Antibody Fv replacements against a nuclear transport factor 2 family protein

The binder covers a helix, neighbouring strands and loops, and the C-terminal tryptophan of a nuclear transport factor 2 family protein from Streptomycetaceae. Its heavy chain lies mainly against the helix and an adjacent loop, its light chain across the strands. Both the structures and the effect of each replacement come from computation, not experiment.

Target sequence: MKTWTEQPAEADVEDTVRRYFEHLRARRIPEAEQLVDHTYTSVRHVLESLWSGSVEADGIVDGEESPFTAGEWERDFSWLDELALADFSWGHTGSHVYVTITYHERVIEVALSFWIKPTDAGWHLSGPATLW

Starting binder: VH: QVQLQQSGAELVRPGTSVKVSCKASGYTFTVYSMEWIKQRPGQGLEWIGVIDPDYGTTNYNEKFRVKATLTADKSSSTAYMQLSSLTSDDSAVYFCARSFFGYWGQGTLVTVSA VL: DIVMTQAAPSVPVTPGESVSISCRSSKSPLETDEPILPFWFLQRPGQSPQVLIYRDKYRFSGVPDRFSGSGSGTAFTLRISRVEAEDVGVYYCMQATESSRTFGSGTRLEIK

The two are predicted to dock like this:
């Protein structure tokens, strides 16, 4: 588990979140799990949420099969390359951040929240929770 | 197309209970939380609570914690709100809305009359 | 909980002009561990509310670009440029946290 000896700067957390998504895109799930504590969720739940939001943002035309058909997103993670981390919105104390995500330049109706927690081993990143 | 279809209007007596349904279609029901909102005639919006339909976990506005019970049935993609010990103050339109509030049900009028 | 206050119960506007609708949070960014990122809604008569802006500044899909949101400190604003007749209704702000939602009291937009 990635830890910091002091509460990390916002930029360091943002870089860690970007690397988390880089690992997801490359299907390196154990590496992603070393960056974020998923105690209250799972990588599968995160991917299902992102996929659902991406399908809706894609504007599927009636009669066309979605690029996110059932099962394909589980075998082929390349759809994650089309996601962007559009904005990081911080709480004042630097302990909570919401990540706004776009798919094909459209904001998806899934945002991820992360929080930074002190532990005996140092500070670590927890989540993500799907919000709102 | 995402749709939230609510059950029809209810006319009920004080002291009874009522259960409003919100049937979801057009998306994976377990991915999004479901919100419930109250609006009395001519009044503003009041948040009741939210349910995670996958795990069944809830958060309530403290004002409604005893009044309302939120449940969900994954097999029918339907969220429910039960209101108990009804009084005239419970007469309102009740909405369900999917998280991020981009999609709302049409509203269910509940009228509590002696 | 964070209380959202809309001090103006109504705002008149002439079609084609711009208007701003204000909302104020009871807590500043300096008093909370979570960001303050309000939503804005329009409720037309006899209809369900519809989201216009979420997370302070992001327009929902299909919302015209003449709607914009902004905020600083405890003060948040929905700006509507080139107001049209279809914009008549009640506008609500709402703050959401992971565990709660709090709506403002609403501001009615009236065309003169």
């Amino acid at each position: 588990m990635k830890t910091w000896t002091e509460q990390p700067a916002e930029a360091d957390v943002e870089d860690t979140v970007r690397r988390y998504f880089e690992h997801l895109r490359a299907r390196r799930i154990p590496e992603a799990e070393q960056l974020v504590d998923h105690t209250y969720t799972s990588v599968r739940h995160v991917l299902e949420s992102l996929w659902s939001g991406s399908v809706e943002a894609d504007g599927i035309v009636d009669g066309e099969e979605s690029p996110f058909t059932a099962g394909e997103w589980e075998r082929d993670f390349s759809w994650l390359d089309e996601l962007a981390l559009a904005d990081f919105s911080w709480g004042h104390t630097g302990s909570h951040v919401y990540v706004t995500i776009t798919y094909h330049e459209r904001v998806i109706e899934v945002a991820l929240s992360f929080w930074i927690k002190p532990t005996d081993a140092g500070w670590h990143l927890s989540g993500p929770a799907t919000l709102w | 197309q995402v749709q939230l279809q609510q059950s029809g209007a209810e006319l009920v007596r004080p002291g009874t209970s009522v259960k409003v349904s919100c049937k979801a279609s057009g998306y994976t029901f377990t991915v999004y939380s479901m919100e419930w909102i109250k609006q009395r005639p001519g009044q503003g919006l009041e948040w009741i609570g939210v349910i995670d339909p996958d795990y069944g976990t809830t958060n309530y506005n403290e004002k409604f914690r005893v009044k309302a019970t939120l449940t969900a049935d994954k097999s029918s993609s339907t969220a429910y709100m039960q209101l108990s010990s009804l009084t005239s103050d419970d007469s309102a339109v009740y909405f369900c809305a999917r998280s991020f509030f981009g999609y709302w049900g049409q509203g269910t009028l509940v009228t509590v009359s002696a | 909980d964070i209380v959202m206050t809309q001090a103006a119960p109504s705002v008149p506007v002439t079609p084609g002009e711009s208007v701003s609708i204000s909302c104020r949070s009871s807590k500043s960014p300096l008093e909370t561990d979570e960001p303050i990122l309000p939503f804005w809604f329009l409720q037309r008569p006899g209809q369900s509310p519809q989201v216009l802006i979420y997370r302070d500044k992001y327009r929902f899909s299909g919302v015209p670009d003449r709607f914009s949101g902004s905020g600083s400190g405890t003060a948040f604003t929905l700006r509507i440029s080139r107001v049209e007749a279809e914009d008549v209704g009640v506008y609500y702000c709402m703050q959401a946290t992971e565990s709660s939602r709090t709506f403002g009291s609403g501001t009615r937009l009236e065309i003169k």

Numbering is sequential along each chain. Binder residues are marked heavy or light, and all others belong to the target. Each design is compared with its parent, the best design so far.

Replacing heavy tyrosine 27 with threonine and heavy glycine 102 with lysine gives a far poorer predicted binder. In the parent, heavy Tyr27 (CDR-H1) only grazes Glu56, and heavy Gly102 (CDR-H3) only grazes Glu109. The variant cannot be placed reliably on the target. Such marginal contacts do not explain the loss, though either original residue may support its loop's shape.

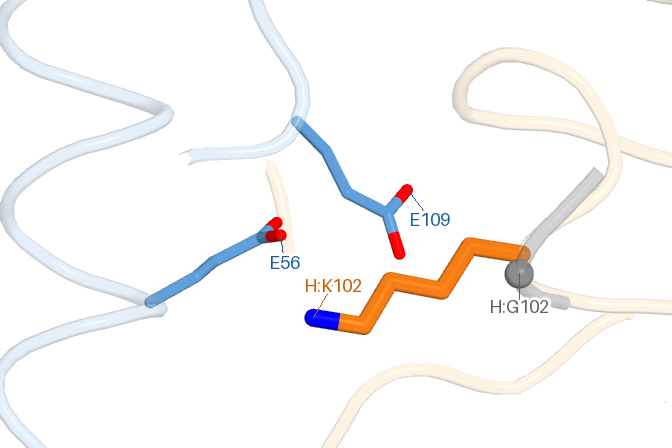
Heavy glycine 102 to lysine near Glu56 and Glu109, overlaid on the parent's pose, with the old residue gray, the new orange and target residues blue. Here and below, any dashes link polar atoms that lie close in one sampled model; a bond that most other predictions lack is treated as absent in the text.

With heavy valine 31 to leucine and heavy arginine 98 to tyrosine, predicted affinity falls sharply. The parent's heavy Val31 (CDR-H1) rests against Glu48 and Ser49 on the helix, while heavy Arg98 (CDR-H3) forms salt bridges with Glu56 and Glu109. This variant also lacks a dependable pose. Removing the positive charge between the glutamates is a plausible cause, but the larger leucine may contribute.

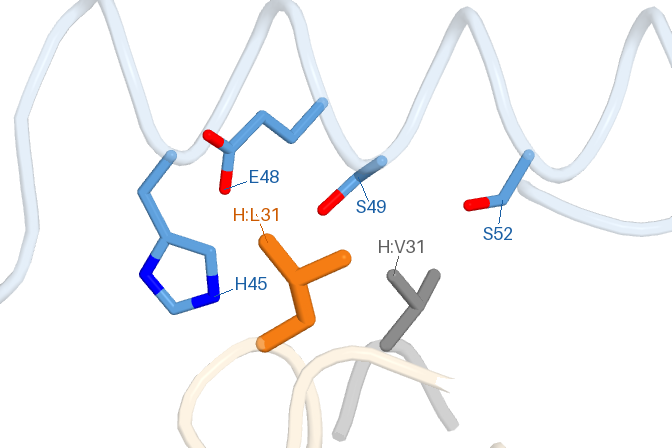
Heavy valine 31 to leucine, with His45, Glu48, Ser49 and Ser52.

Heavy threonine 28 to isoleucine, with heavy tyrosine 55 to glutamine, is predicted to strengthen binding. Neither original residue touches the target consistently. Heavy Ile28 (CDR-H1) now brings a larger nonpolar surface against Ser66, and the amide of heavy Gln55 (CDR-H2) hydrogen bonds to the Tyr40 backbone. Either could account for the gain, and both are carried forward.

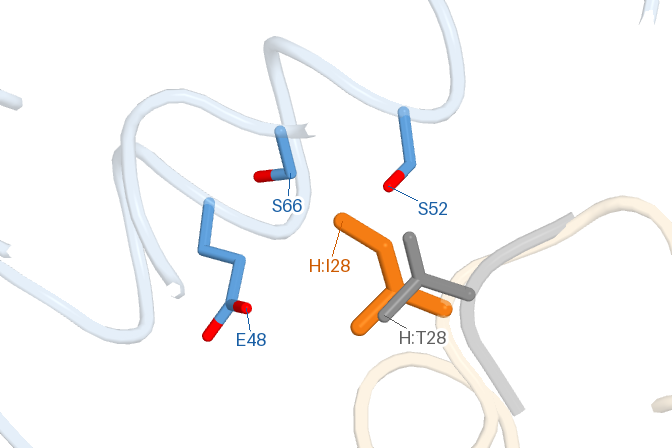
Heavy threonine 28 to isoleucine, with Glu48, Ser52 and Ser66.

Heavy tyrosine 32 to valine is predicted to weaken binding. In the parent, this CDR-H1 ring lies against Ser52 and Val110, spanning the helix and the adjacent loop. Valine touches Trp132 instead and is probably too short to bridge the same gap.

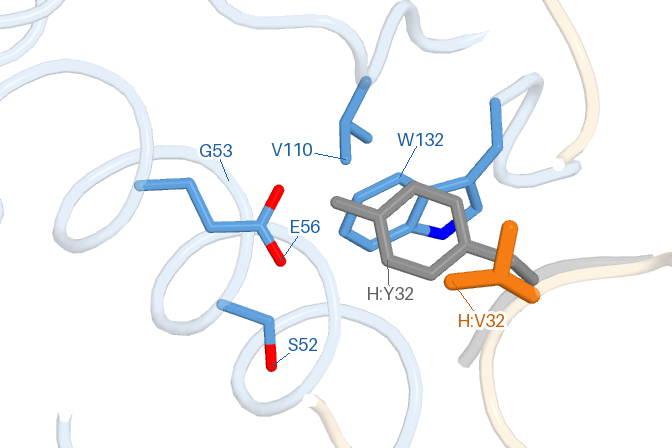
Heavy tyrosine 32 to valine, with Ser52, Glu56, Val110 and Trp132.

Combining heavy aspartate 54 to tyrosine with light leucine 30 to alanine yields a better predicted binder. Heavy Asp54 (CDR-H2) hardly reaches His45, whereas tyrosine offers it a broad aromatic surface. In CDR-L1, packing of light Leu30 against His92 gives way to a hydrogen bond from the alanine backbone. Nearby, light Pro35 gains contact with His96, light Leu37 with Trp132, and the light Glu98 backbone with Tyr98. The replacements cannot be credited separately, and both enter the parent.

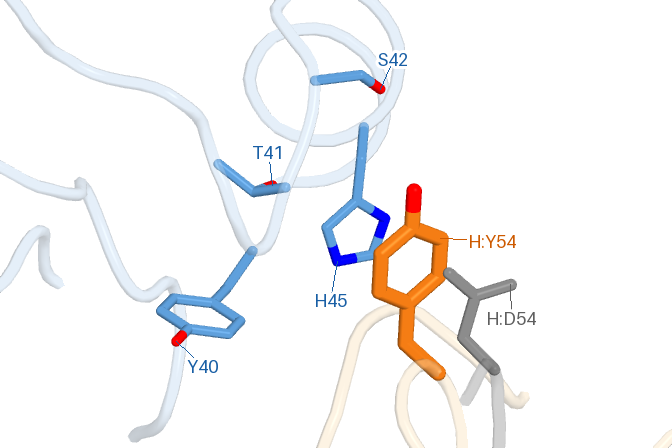
Heavy aspartate 54 to tyrosine, with Tyr40, Thr41, Ser42 and His45.

Light tyrosine 54 to aspartate leaves predicted binding about the same. This framework position gives up its packing against Val107 and merely brushes Glu109. Light Arg55 moves its hydrogen bond from Thr100 to the Ile108 backbone, and Trp132 gains light Arg101 while losing heavy Ser99. These exchanges may balance out, and the parent is kept.

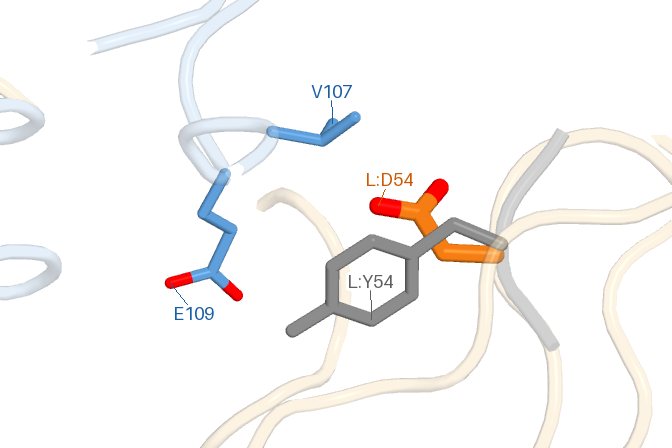
Light tyrosine 54 to aspartate, with Val107 and Glu109.

Heavy glycine 26 to alanine has little effect on predicted affinity and is not retained. Either residue at this CDR-H1 position hydrogen bonds to Glu64 through its backbone, which requires no particular side chain.

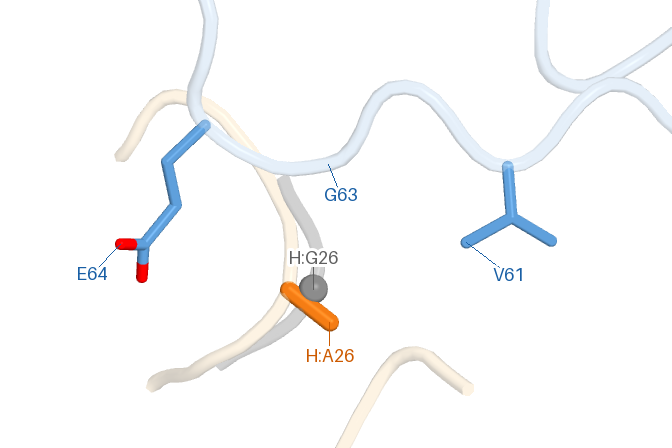
Heavy glycine 26 to alanine, with Val61, Gly63 and Glu64.

Light glutamate 34 to tyrosine and light proline 35 to valine together give a comparable predicted binder. In CDR-L1, light Glu34 touches His96 and hydrogen bonds to Tyr98, whereas the tyrosine leans on Trp115. Light Val35 keeps most of the proline's packing across the strands, loses Gly91, adds Val97 and Trp132, and bonds to His96 through its backbone. The contacts shift without evident benefit, so the parent stands.

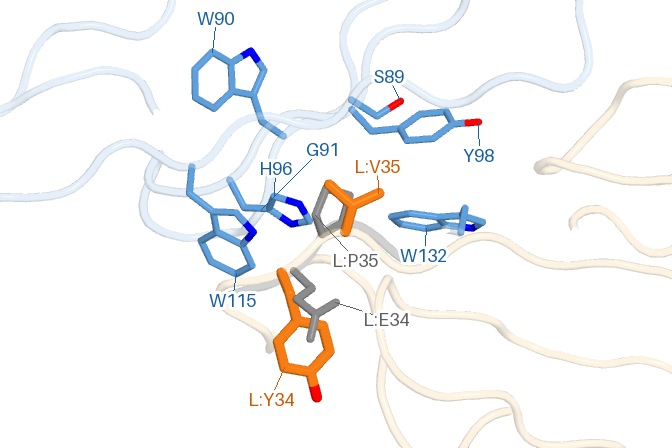
Light glutamate 34 to tyrosine and light proline 35 to valine, with Ser89, Trp90, His96, Tyr98, Trp115 and Trp132.

After heavy threonine 30 to alanine, predicted binding is essentially unchanged. Both residues only skim His45, suggesting that this CDR-H1 side chain contributes little. The threonine stays.

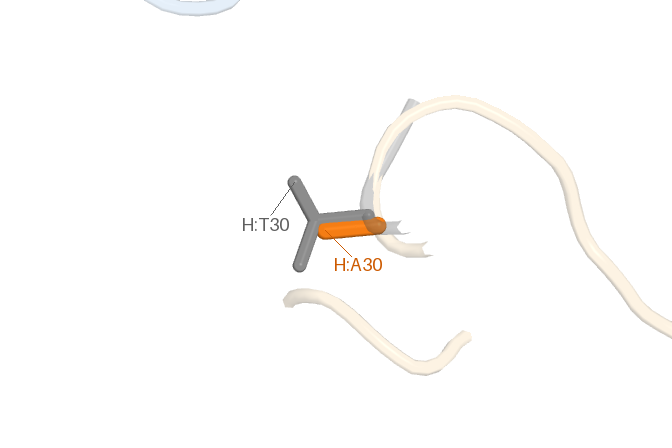
Heavy threonine 30 to alanine, with no target residue close enough to draw.

With heavy tyrosine 32 to arginine, predicted affinity rises. In the current parent, the tyrosine contacts Glu109 and Val110 and hydrogen bonds to the Gly53 backbone. Arginine keeps Val110, lies against Ser52, hydrogen bonds to that serine's side chain and backbone, and forms a salt bridge with Glu56. Set beside the valine result, this suggests that the position needs reach and benefits further from a positive charge near the acidic helix. This design becomes the parent.

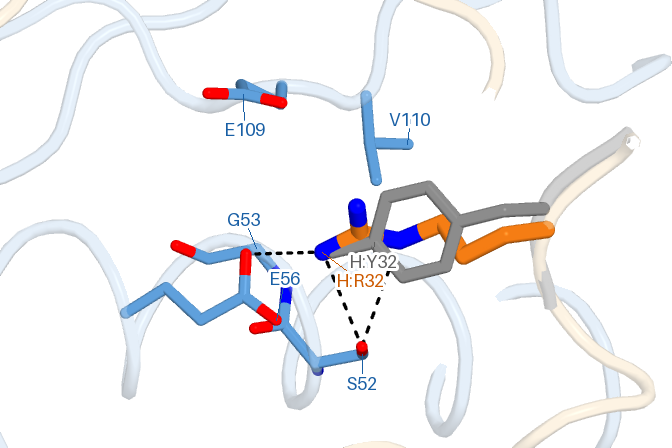
Heavy tyrosine 32 to arginine, with Ser52, Gly53, Glu56, Glu109 and Val110.

Heavy threonine 30 to alanine, repeated on the new parent, again makes no appreciable difference to predicted binding. Contact with His45 remains marginal, while heavy Arg32 trades its bond to the Ser52 backbone for packing against Glu109. The replacement is not kept.

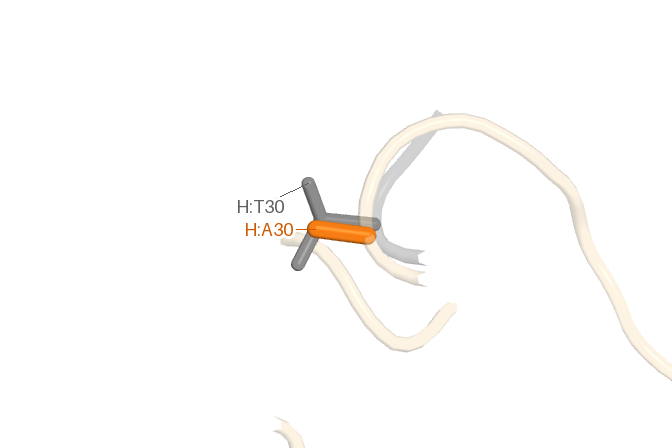
Heavy threonine 30 to alanine in the new parent, with no target residue near enough to show.

For heavy serine 99 to arginine with light phenylalanine 60 to threonine, predicted binding is weaker. Heavy Ser99 (CDR-H3) touches Trp132; arginine retains this, extends over Thr130 and Leu131, and hydrogen bonds to Thr130. In CDR-L2, however, light Phe60 rests on Glu109, and threonine makes no lasting contact. Heavy Phe100 also loses Val107. The missing ring or crowding by arginine may outweigh the added contacts.

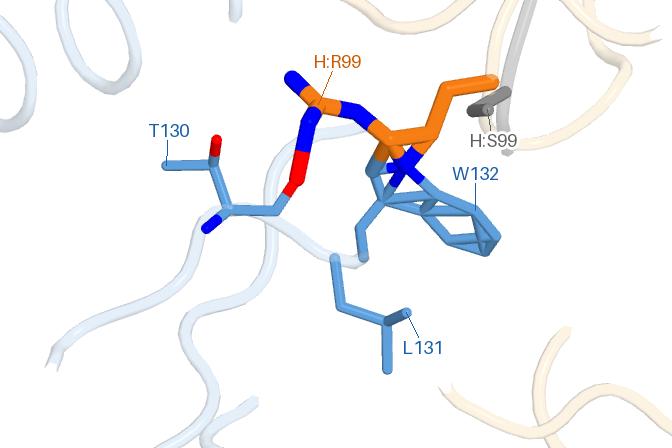
Heavy serine 99 to arginine, with Thr130, Leu131 and Trp132.

Light aspartate 33 to tyrosine leaves predicted affinity roughly level. Both CDR-L1 residues sit against Thr93, and the hydrogen bond moves from Thr93 to Ser95. The trade appears even, and the aspartate remains.

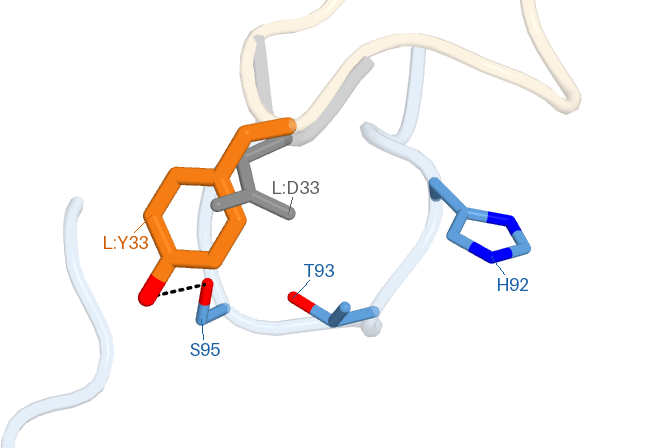
Light aspartate 33 to tyrosine, with His92, Thr93 and Ser95.

Heavy glycine 26 to asparagine produces a similar predicted binder and is not adopted. As with alanine, the backbone bond to Glu64 persists and the side chain adds no contact.

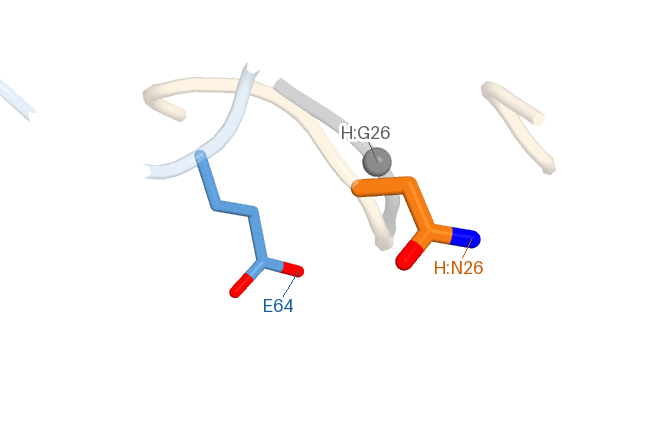
Heavy glycine 26 to asparagine, with Glu64.

Heavy arginine 32 to glutamine, paired with heavy serine 99 to isoleucine, gives a poorer predicted binder. Glutamine bonds to the Glu109 backbone but forfeits Ser52, Val110 and the Glu56 salt bridge. Heavy Ile99 touches Leu131 rather than Trp132. The lost charge fits the earlier results at heavy position 32, although the bulkier isoleucine may share responsibility.

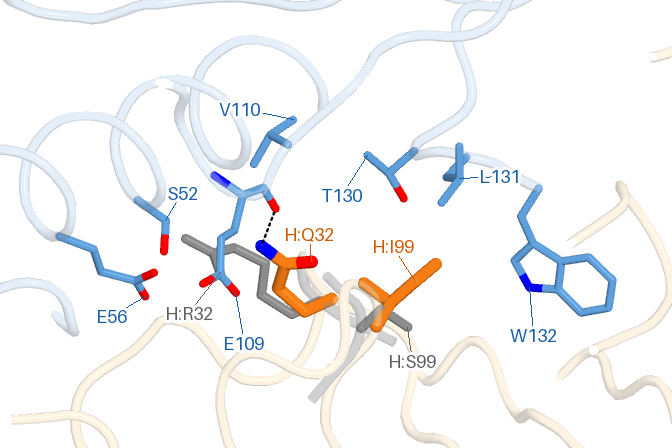
Heavy arginine 32 to glutamine and heavy serine 99 to isoleucine, with Ser52, Glu56, Glu109, Val110, Leu131 and Trp132.

The best design overall carries heavy Ile28, heavy Arg32, heavy Tyr54, heavy Gln55 and light Ala30. It is a far better predicted binder than the start, with a confidently modelled interface.

Final binder: VH: QVQLQQSGAELVRPGTSVKVSCKASGYIFTVRSMEWIKQRPGQGLEWIGVIDPYQGTTNYNEKFRVKATLTADKSSSTAYMQLSSLTSDDSAVYFCARSFFGYWGQGTLVTVSA VL: DIVMTQAAPSVPVTPGESVSISCRSSKSPAETDEPILPFWFLQRPGQSPQVLIYRDKYRFSGVPDRFSGSGSGTAFTLRISRVEAEDVGVYYCMQATESSRTFGSGTRLEIK

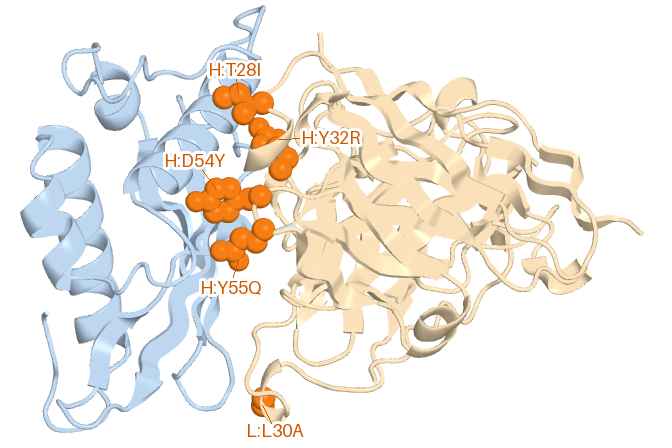
The final complex, with the target pale blue, the binder pale orange and side chains that differ from the start as orange spheres.

Against this target, the predictions favor long, positive side chains at heavy positions 32 and 98, facing the acidic patch of Glu56 and Glu109; only the former is tested alone. Beside them, the unvaried ring of heavy Phe100 covers Val107, Val110, Ala111 and Trp132, while nonpolar residues at light positions 35 and 37 lie across the strands. Around this centre, the predictions favor, as pairs, nonpolar heavy Ile28 with hydrogen-bonding heavy Gln55, and aromatic heavy Tyr54 with small light Ala30. Heavy positions 26 and 30 and light positions 33, 34, 35 and 54 tolerate the replacements tried. The predictions argue against a short side chain at heavy position 32. On paired evidence only, they also discourage removing heavy Tyr27, heavy Arg98 or light Phe60, and enlarging heavy Val31, heavy Ser99 or heavy Gly102.